Biochemist: The target is L-serine deaminase from Bacillales, with this sequence: MKYESAFEIIGPVMVGPSSSHTAGAVRIGNIARQLSEFEPAVVRFELMGSFAETYQGHGTDLALLAGVMGYTTFSDEVADAKKIAEERQLRYSFDTVPVGNFHPNSVRVILISEDNKELTLVASSLGGGKAEVQEIEKLPLKFTGEQPTLVFYHDDSIGFIADITLALTKRGYNIARFANERWNKGGKAISICVVDSVVSQSLLEEFNEEVPAITRSSFIQTV

The starting minibinder is: MIKELYEIVEEILDKAFKEIDKMYREAQKKADKKEKQKVFQEANELEAELDPLEELRNFLFKKL

Folding the sequences together gives this model.
């Protein structure tokens, strides 16, 4: 068999159609990569619902893996994603799990660095090339990445929201959406902030200095 | 009811994606590359036609 999936035969032609099982899967991988802040040595995918039942014919596995490696829906490399991952010594696995209460086109992505940093998220492909994060580190934080999105890991402390929103306002950022979730009262939390303007790594470094409660930050620019 | 409508729409999508997946897998068995490409293009076009139904499903899912 010369071909393992539709990507090997159709190639990037499917980039134009906003397939929920191909283009959306690449975007889920891109989101996971941007959130992680590290180069993965291991990636595990837990496919749910429709993804779990249809990924072999659609090439959803190749799309997810390519996205984690930083390729886009326009990249010729999507069809070769497994070969490229093996050449980079990126270990990967695909399992199927029950969907539970998630969207039917959902996947849990688990990224692990060689020094054991870890990121786990659940994301869904909504169709039309759109992806939505459902959970970060088991916290229910929903966002699509259609606008620049800041993600702050921080202490659940009095004044955090005021401090971070003031810091954004001082720099002229308009906040379209803010959400906060904590693991435990008084413990650790994640906040997301959707803004209207581009963000940069240097911006996050400024916030980390200005807002001591931040323990880690990342951002997603439109995928 | 929103839940009942959601379940109907989701069942339609589930069947459609499974049929499209079957089209892709059967096309992979063909010896002629031109025949494979034609079937893959047809399946891809059918998948794109599902976009409005996926949008409806997503709207209903949010209401659950």
């Amino acid at each position: 068999m010369k071909y393992e999936s539709a990507f090997e035969i159709i190639g990037p032609v499917m980039v134009g159609p906003s397939s929920s099982h191909t283009a959306g899967a690449v975007r889920i991988g891109n989101i996971a990569r941007q959130l992680s802040e590290f180069e993965p040595a291991v990636v595990r995918f837990e496919l749910m619902g429709s993804f779990a039942e249809t990924y072999q014919g659609h090439g959803t596995d190749l799309a997810l893996l390519a996205g984690v490696m930083g390729y886009t829906t326009f990249s010729d490399e999507v069809a070769d994603a497994k070969k490229i991952a093996e050449e980079r010594q990126l270990r990967y696995s695909f399992d199927t799990v029950p969907v539970g209460n998630f969207h039917p086109n959902s996947v849990r992505v688990i990224l692990i660095s060689e020094d054991n940093k870890e990121l786990t998220l659940v994301a869904s492909s909504l169709g039309g090339g759109k992806a939505e994060v459902q959970e970060i580190e088991k916290l229910p934080l929903k966002f699509t990445g259609e606008q620049p999105t800041l993600v702050f890991y921080h202490d659940d402390s009095i004044g955090f929201i005021a401090d971070i929103t003031l810091a954004l306002t001082k720099r002229g950022y308009n906040i379209a959406r803010f959400a906060n979730e904590r693991w435990n009262k008084g413990g650790k939390a994640i906040s997301i902030c959707v803004v209207d303007s581009v963000v940069s790594q240097s911006l996050l470094e400024e916030f980390n200095e200005e807002v001591p409660a931040i323990t880690r930050s990342s951002f997603i620019q439109t995928v | 009811m929103i839940k009942e409508l959601y379940e109907i729409v989701e069942e339609i999508l589930d069947k459609a994606f499974k049929e499209i997946d079957k089209m892709y897998r059967e096309a992979q068995k063909k010896a002629d590359k031109k025949e494979k490409q034609k079937v893959f293009q047809e399946a891809n076009e059918l998948e794109a036609e599902l976009d409005p139904l996926e949008e409806l499903r997503n709207f209903l899912f949010k209401k659950l």

Structural biologist: Every structure and binding effect we discuss is computed rather than measured.

Biochemist: The first candidate is E10Y/F17S/R25T. Does binding to the target go down?

Structural biologist: Yes, it is predicted to go down. In the starting binder's first helix, Glu10 rests against target Pro104, Phe17 against target His21, and Arg25 against target Gly57. The candidate has no reliable bound structure, so its new contacts are unknown. Trading an aromatic ring for a small serine could leave a gap, but any of the three swaps may contribute.

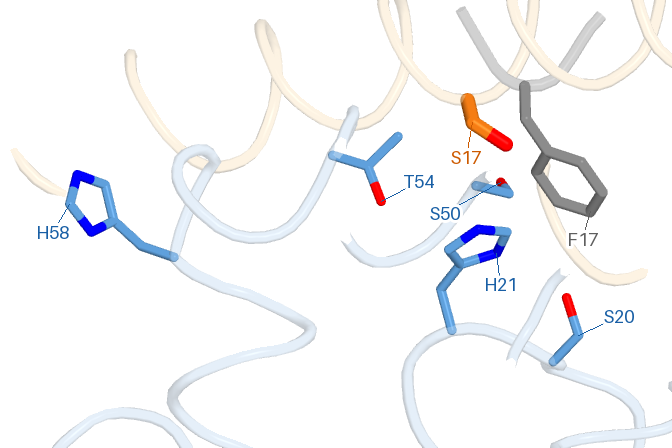
Binder swap F17S, with the old side chain in gray, the new one in orange, and target residues including His21, Thr54 and His58 in blue. Each close-up shows one of several predicted models, with close polar atoms joined by dashes; only those that persist from model to model count as bonds in the text.

Biochemist: Relative to the starting design, would E10R/K18N/R25W raise or lower binding?

Structural biologist: Lower it, according to the prediction. Binder Lys18 forms a salt bridge with target Glu53, which neutral asparagine cannot keep. The other swaps reverse a charge beside target Pro104 and put a bulky ring at the position facing target Gly57. Each could be costly, though the candidate's placement is too uncertain to tell.

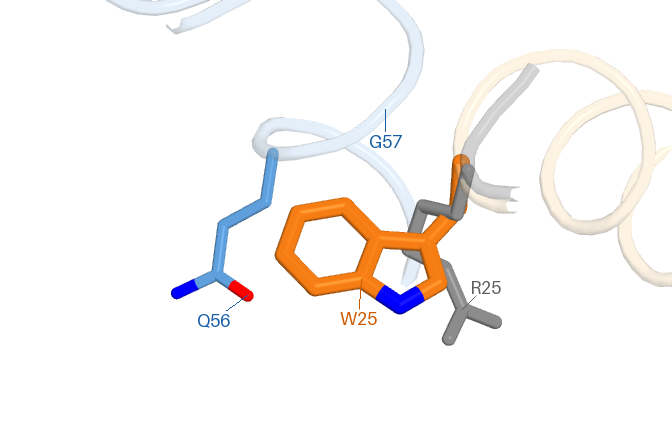
Binder swap R25W, overlaid on the earlier design's pose, with target Gln56 and Gly57.

Biochemist: What happens to binding with Q28L/E47W/D51L?

Structural biologist: Predicted binding decreases sharply. Glu47, on the binder's second helix, hydrogen-bonds to target Ser19. Binder Gln28 grazes target Gly57, and binder Asp51 grazes target Ser18 and Gly128. All three become hydrophobic, and no dependable complex emerges. Losing the carboxylate that pairs with the serine is one plausible cause.

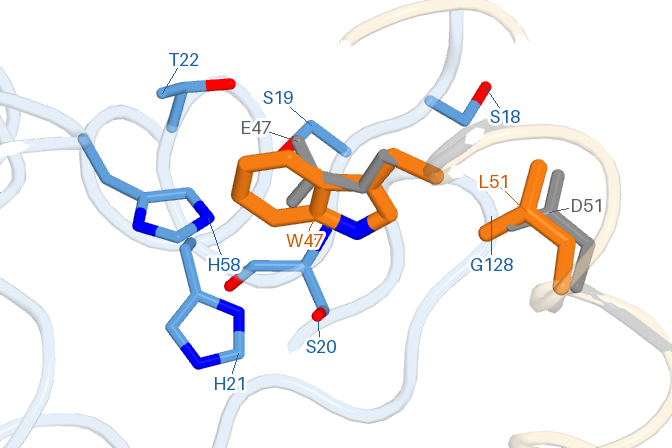
Binder swaps E47W/D51L, overlaid on the earlier design's pose, with target residues including Ser18, Ser19 and Gly128.

Biochemist: Would you classify Y6S as affinity-enhancing, affinity-reducing or neutral?

Structural biologist: Affinity-reducing, as modelled. Binder Tyr6, on the first helix, only brushes target Pro104, and the serine version cannot be placed with confidence. The ring might shelter the edge of the interface or support the binder's fold, but so light a contact does not explain the loss.

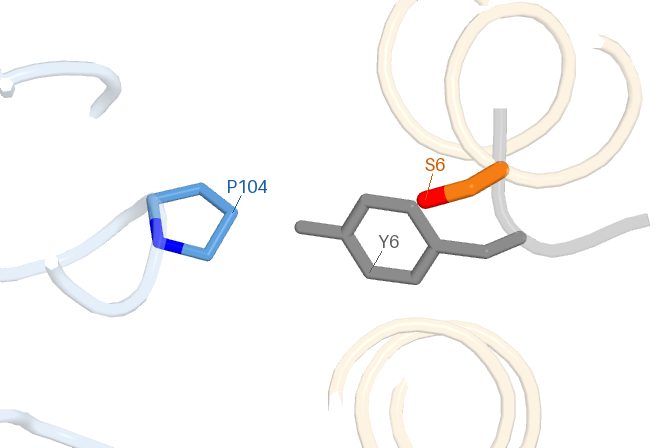
Binder swap Y6S with target Pro104.

Biochemist: Is the interaction likely to be reinforced by E49K?

Structural biologist: No, it is predicted to be undermined. Binder Glu49 sits on the second helix without a lasting target partner, and the lysine version has no clear binding position. Reversing a charge can alter electrostatics within a helical binder, but the contacts offer no explanation here.

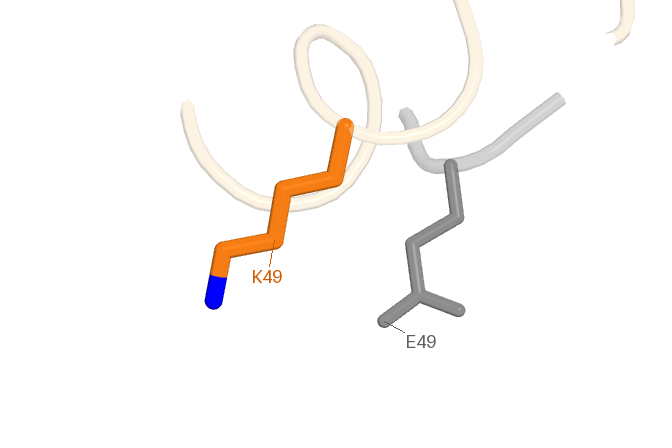
Binder swap E49K, with no target residue near enough to draw.

Biochemist: After K36W/E47L/F61L, does binding go down?

Structural biologist: Yes, computed binding goes down a long way. All three sit on the binder's second helix. Lys36 has no regular partner, but Glu47 hydrogen-bonds to target Ser19, and Phe61 lies against target Phe102 and His103. Leucine can supply neither that hydrogen bond nor a flat aromatic face. Either loss could matter, although the new arrangement is unresolved.

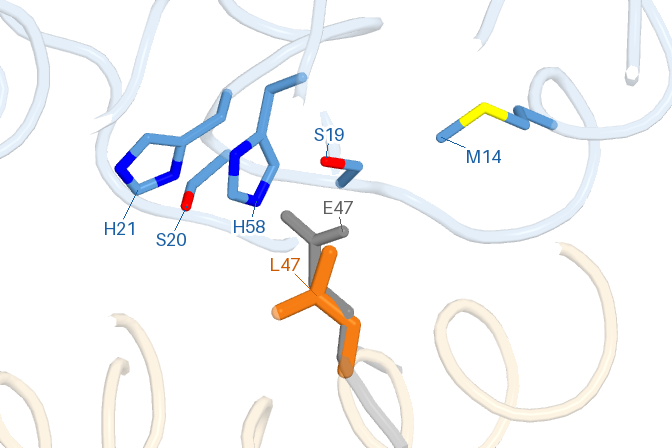
Binder swap E47L, overlaid on the earlier design's pose, with target residues including Ser19, Ser20 and His58.

Biochemist: Would N58D be expected to raise or lower binding, still relative to the start?

Structural biologist: Raise it, the prediction says. Binder Asn58, on the second helix, hydrogen-bonds to target His103 and to the backbone of target Leu126, which it also leans on. Aspartate keeps the histidine bond and takes the backbone of target Gly127 as its other partner, while binder Glu54 now settles against that glycine. A carboxylate of nearly the same size probably suits the hydrogen-bond donors here. This becomes the best design so far.

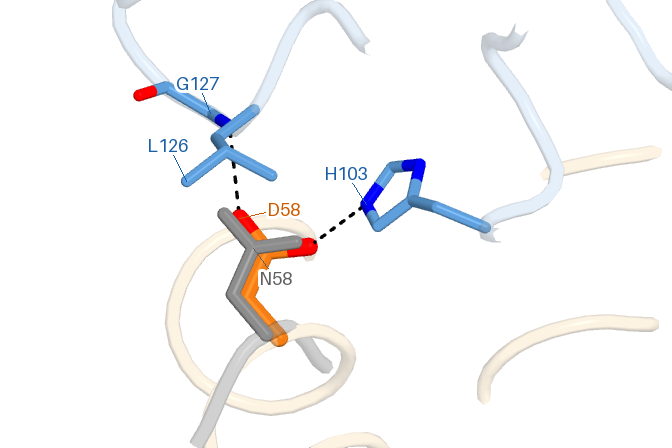
Binder swap N58D with target His103, Leu126 and Gly127.

Biochemist: With N58D carried forward, what does R25D/Q41R/A48P do to binding?

Structural biologist: Modelled binding decreases greatly. Binder Arg25 lies along target Gln56 and Gly57, binder Gln41 skims target Glu8, and binder Ala48 has no stable target contact. Aspartate lacks arginine's reach, and proline in the middle of the second helix could kink it by breaking the backbone hydrogen bonding. Without a trustworthy complex, both remain inferences.

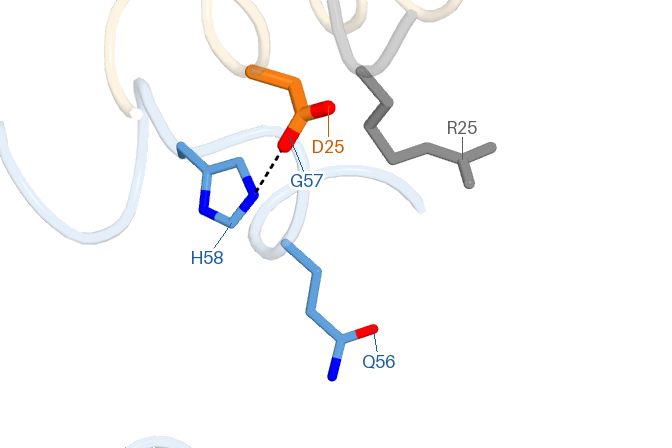
Binder swap R25D with target Gln56, Gly57 and His58.

Biochemist: How would you classify the effect of Y24F/E54M/F61M on affinity?

Structural biologist: Strongly affinity-reducing, by prediction. Binder Tyr24 covers target Gly57 and His58, binder Glu54 hydrogen-bonds to target Ser20, and binder Phe61 meets target Phe102 and His103. The candidate's own contacts are uncertain. Position 24 loses only a hydroxyl, whereas the methionines replace a carboxylate and a ring, so I suspect those more, without being able to separate them.

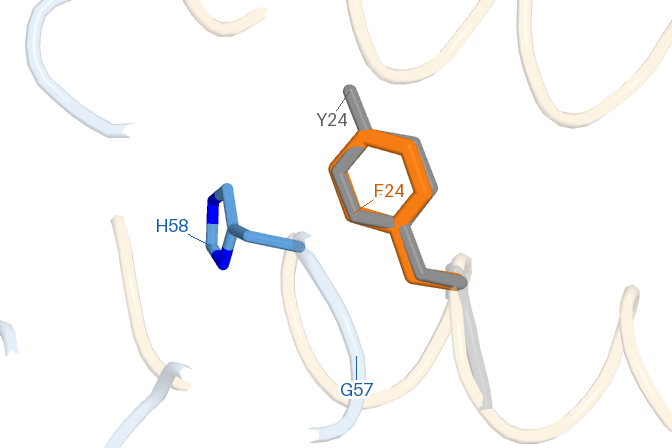
Binder swap Y24F, overlaid on the earlier design's pose, with target Gly57 and His58.

Biochemist: Is E10D likely to reinforce the interaction?

Structural biologist: No, it is expected to undermine it severely in this design. Binder Glu10 rests on target Pro104, and with aspartate no convincing bound arrangement appears. The charge stays and the side chain is just one methylene shorter, so that contact hardly accounts for so large a drop.

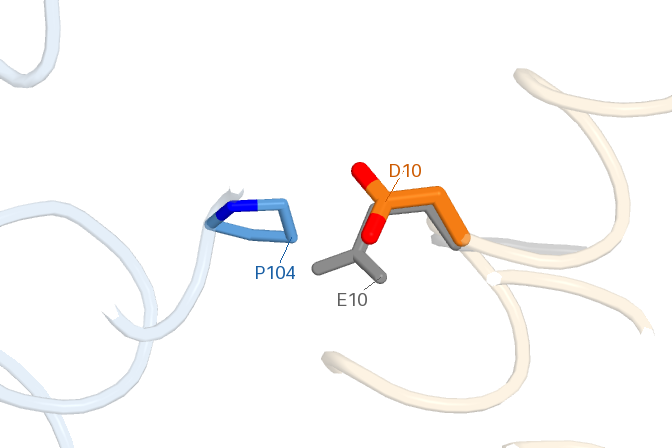
Binder swap E10D with target Pro104.

Biochemist: Does binding go down with D51Y?

Structural biologist: Yes, here it is predicted to go down steeply. Binder Asp51, on the second helix, makes only glancing contact with target Ser18. Tyrosine removes a charge and adds a large ring, but where that ring goes in this candidate is unclear, and the contacts leave the result unexplained.

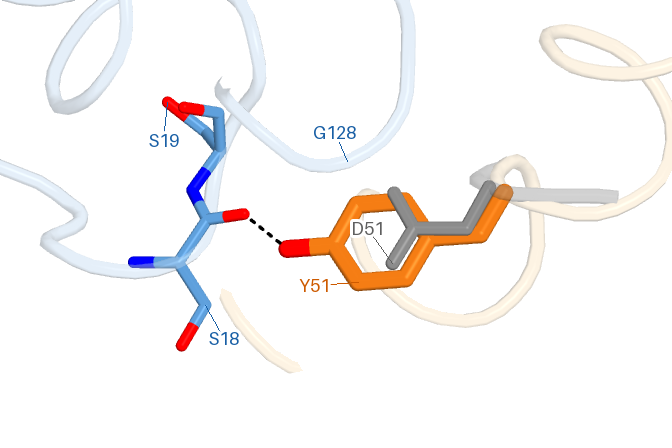
Binder swap D51Y with target Ser18, Ser19 and Gly128.

Biochemist: Against the best design so far, would Q37T/N44F/R57Y raise or lower binding?

Structural biologist: It is expected to lower it considerably. On the binder's second helix, Gln37 just reaches target Pro12, Asn44 has no consistent partner, and Arg57 presses against target Pro104. A rigid tyrosine may fit the proline less well than flexible arginine, or the new phenylalanine may crowd the interface. There is no reliable structure to decide between them.

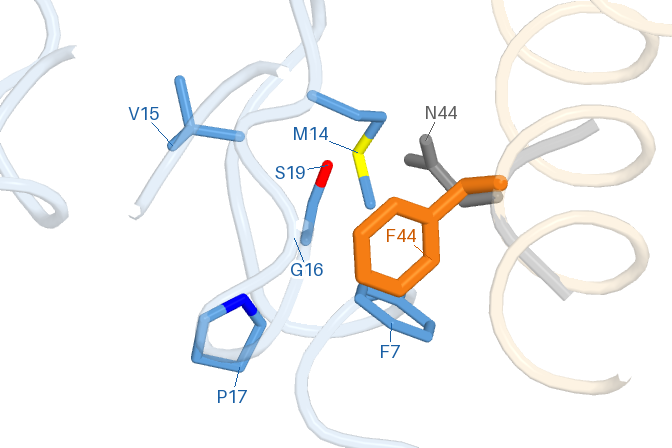
Binder swap N44F, overlaid on the earlier design's pose, with target residues including Met14, Pro17 and Ser19.

Biochemist: Suppose the swaps are E10Y/D58H/F61A. What happens to binding?

Structural biologist: Computed binding decreases drastically. Binder Glu10, Asp58 and Phe61 all meet the target loop running from Phe102 to Pro104. Histidine replaces the carboxylate bonded to target His103 and Gly127, and alanine removes the neighbouring ring. The new contacts cannot be assigned, but changing so much around one loop probably loosens the hold on it.

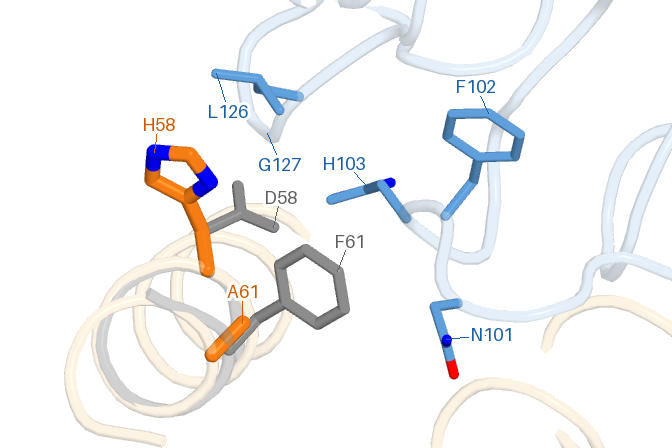
Binder swaps D58H/F61A, overlaid on the earlier design's pose, with target residues including Phe102, His103 and Gly127.

Biochemist: Is D14M/F40L/K62E affinity-enhancing, affinity-reducing or neutral?

Structural biologist: Affinity-enhancing, as predicted. Binder Asp14, on the first helix, puts a negative charge close to target Glu53. Methionine removes that repulsion and nestles against target Ser50 and Glu53. On the second helix, position 40 trades a faint contact with target Pro12 for one with Val13. Binder Lys62 has no steady partner, while its replacement sits near the like-charged target Glu132. Methionine seems the likeliest source of the gain, though no candidate isolates it. All three swaps join the best design so far.

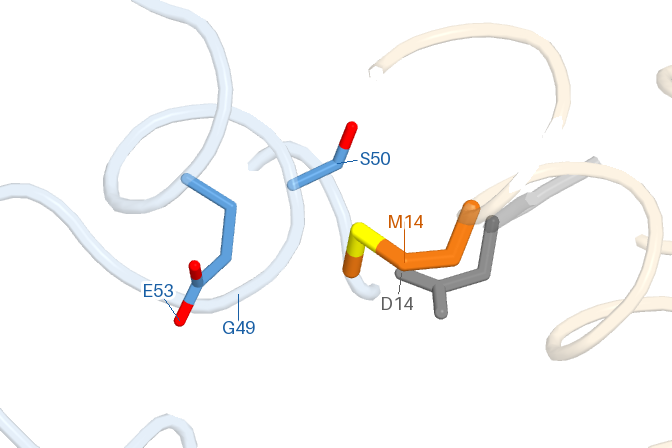
Binder swap D14M with target Gly49, Ser50 and Glu53.

Biochemist: On this new background, is the interaction likely to be reinforced by E10D?

Structural biologist: No, it is predicted to be left about as is. Binder Asp10 lies against target Pro104 as glutamate does, although the binder shifts on the target. The same swap is very costly in the previous design, so perhaps the improved interface can absorb a small disturbance. Glu10 stays in the binder.

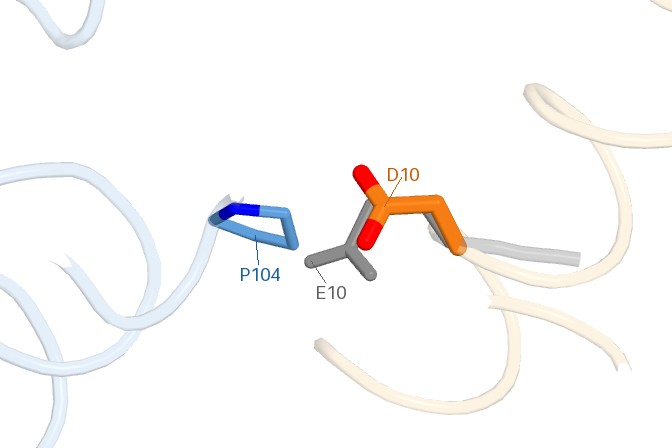
Binder swap E10D with target Pro104.

Biochemist: Does Y6N/K18E/I20L make binding go down?

Structural biologist: Yes, modelled binding goes down heavily. Binder Tyr6 and Ile20 lightly touch target Pro104 and His58, respectively, while binder Lys18 is salt-bridged to target Glu53. Glutamate at position 18 would turn that attraction into repulsion. That is an appealing explanation, but the swaps come together and the candidate has no well-defined placement.

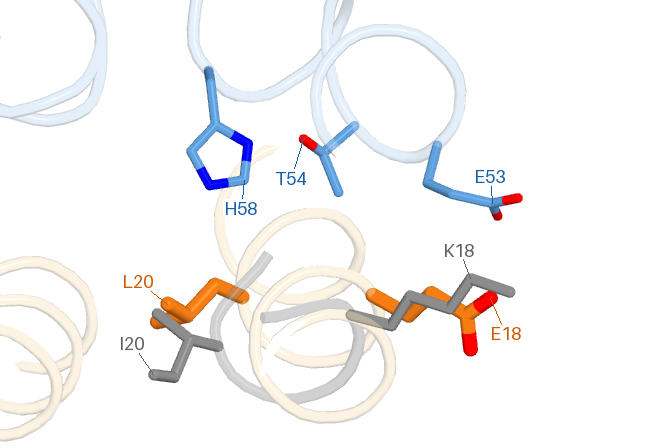
Binder swaps K18E/I20L with target Glu53, Thr54 and His58.

Biochemist: Would you expect L46I to raise or lower binding?

Structural biologist: Neither; predicted binding is essentially unchanged. At this position on the binder's second helix, neither leucine nor its isomer holds a target contact. Elsewhere, binder Asp58 gains contact with target Leu126, and binder Glu47 loses a hydrogen bond to target His58, changes that may offset each other. The swap is not kept from this candidate.

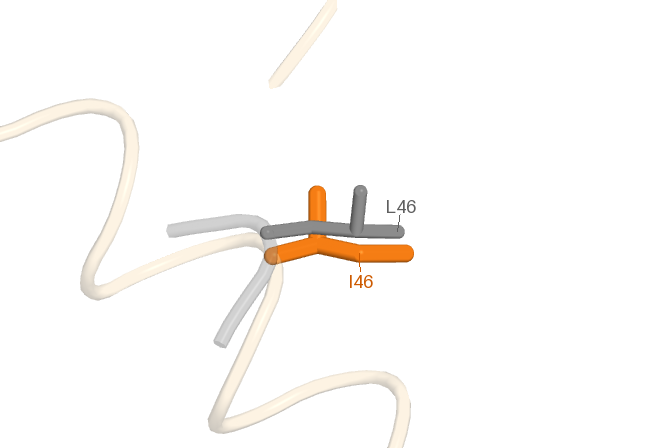
Binder swap L46I, with no target residue near enough to draw.

Biochemist: What happens to binding with L40R/L46I/D51Y?

Structural biologist: Predicted binding increases, and all three swaps are kept. Binder Asp51 has no persistent contact at this stage, whereas Tyr51 lies against target Pro17, Gly127 and Gly128. Position 40 goes from grazing target Val13 to grazing target Gly57, and binder Ile46 still has no partner. The binder shifts, and its Glu47 loses the hydrogen bond to target His58.

Proline and exposed glycine backbone make a good surface for a ring. Yet D51Y alone fares very badly in an earlier design, so any benefit probably depends on the accompanying swaps, those gained in between, or the shifted position.

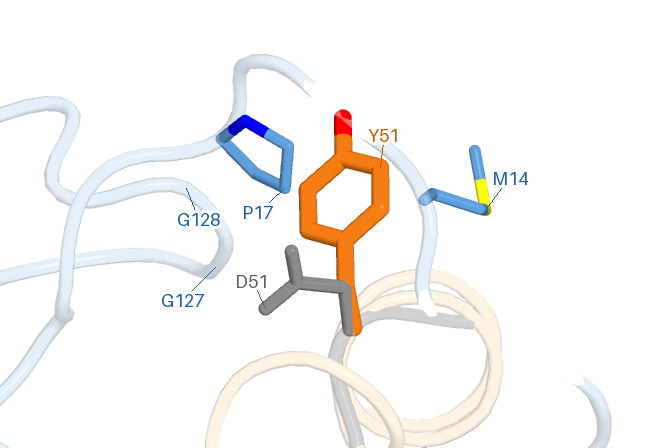
Binder swap D51Y, with the old binder overlaid on the new pose, beside target Met14, Pro17, Gly127 and Gly128.

Biochemist: Which design is best overall?

Structural biologist: That last one, which carries D14M/F40R/L46I/D51Y/N58D/K62E relative to the start. It is predicted to bind far better than the starting design, and its interface is modelled with confidence.

Its sequence is: MIKELYEIVEEILMKAFKEIDKMYREAQKKADKKEKQKVRQEANEIEAELYPLEELRDFLFEKL

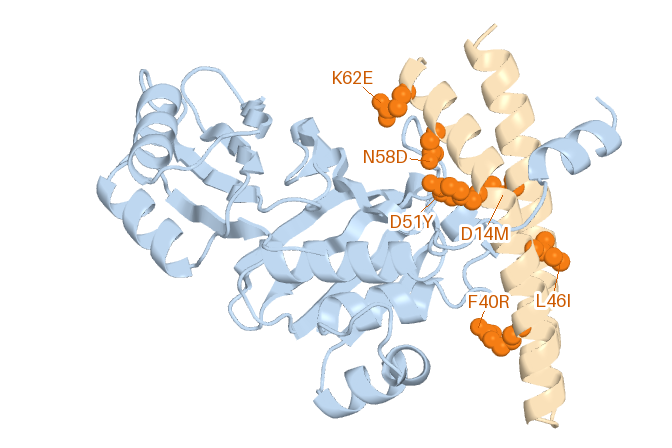
The whole final complex, with the target in pale blue, the binder in pale orange, and side chains that differ from the start as orange spheres.

Biochemist: So what does this target want from a binder?

Structural biologist: On the binder's first helix, the predictions favor an uncharged, flexible Met14 and a positive Lys18 beside target Glu53. Binder Glu10 meets target Pro104, and the ring of binder Phe17 meets target His21. Binder Ile20, Asp21, Tyr24 and Arg25 gather around the target loop from Gln56 to His58, with the aspartate supplying hydrogen bonds, although no candidate varies it.

On the second helix, they favor carboxylates that accept hydrogen bonds: Glu47 for target Ser19, Glu54 for target Ser20, and Asp58 for target His103 and the Gly127 backbone. Of these, only Asp58 is supported by a single swap. Binder Arg57 and aromatic Phe61 cover the target loop from Phe102 to Pro104, and in the final background binder Tyr51 adds a ring against target Pro17, Gly127 and Gly128.

The predictions argue against acidic side chains facing target Glu53, proline within a helix, hydrophobic replacements for the hydrogen-bonding carboxylates, and loss of the rings at binder positions 17 and 61. These warnings rest on combined swaps, and even a single swap can fare differently as the rest of the binder changes.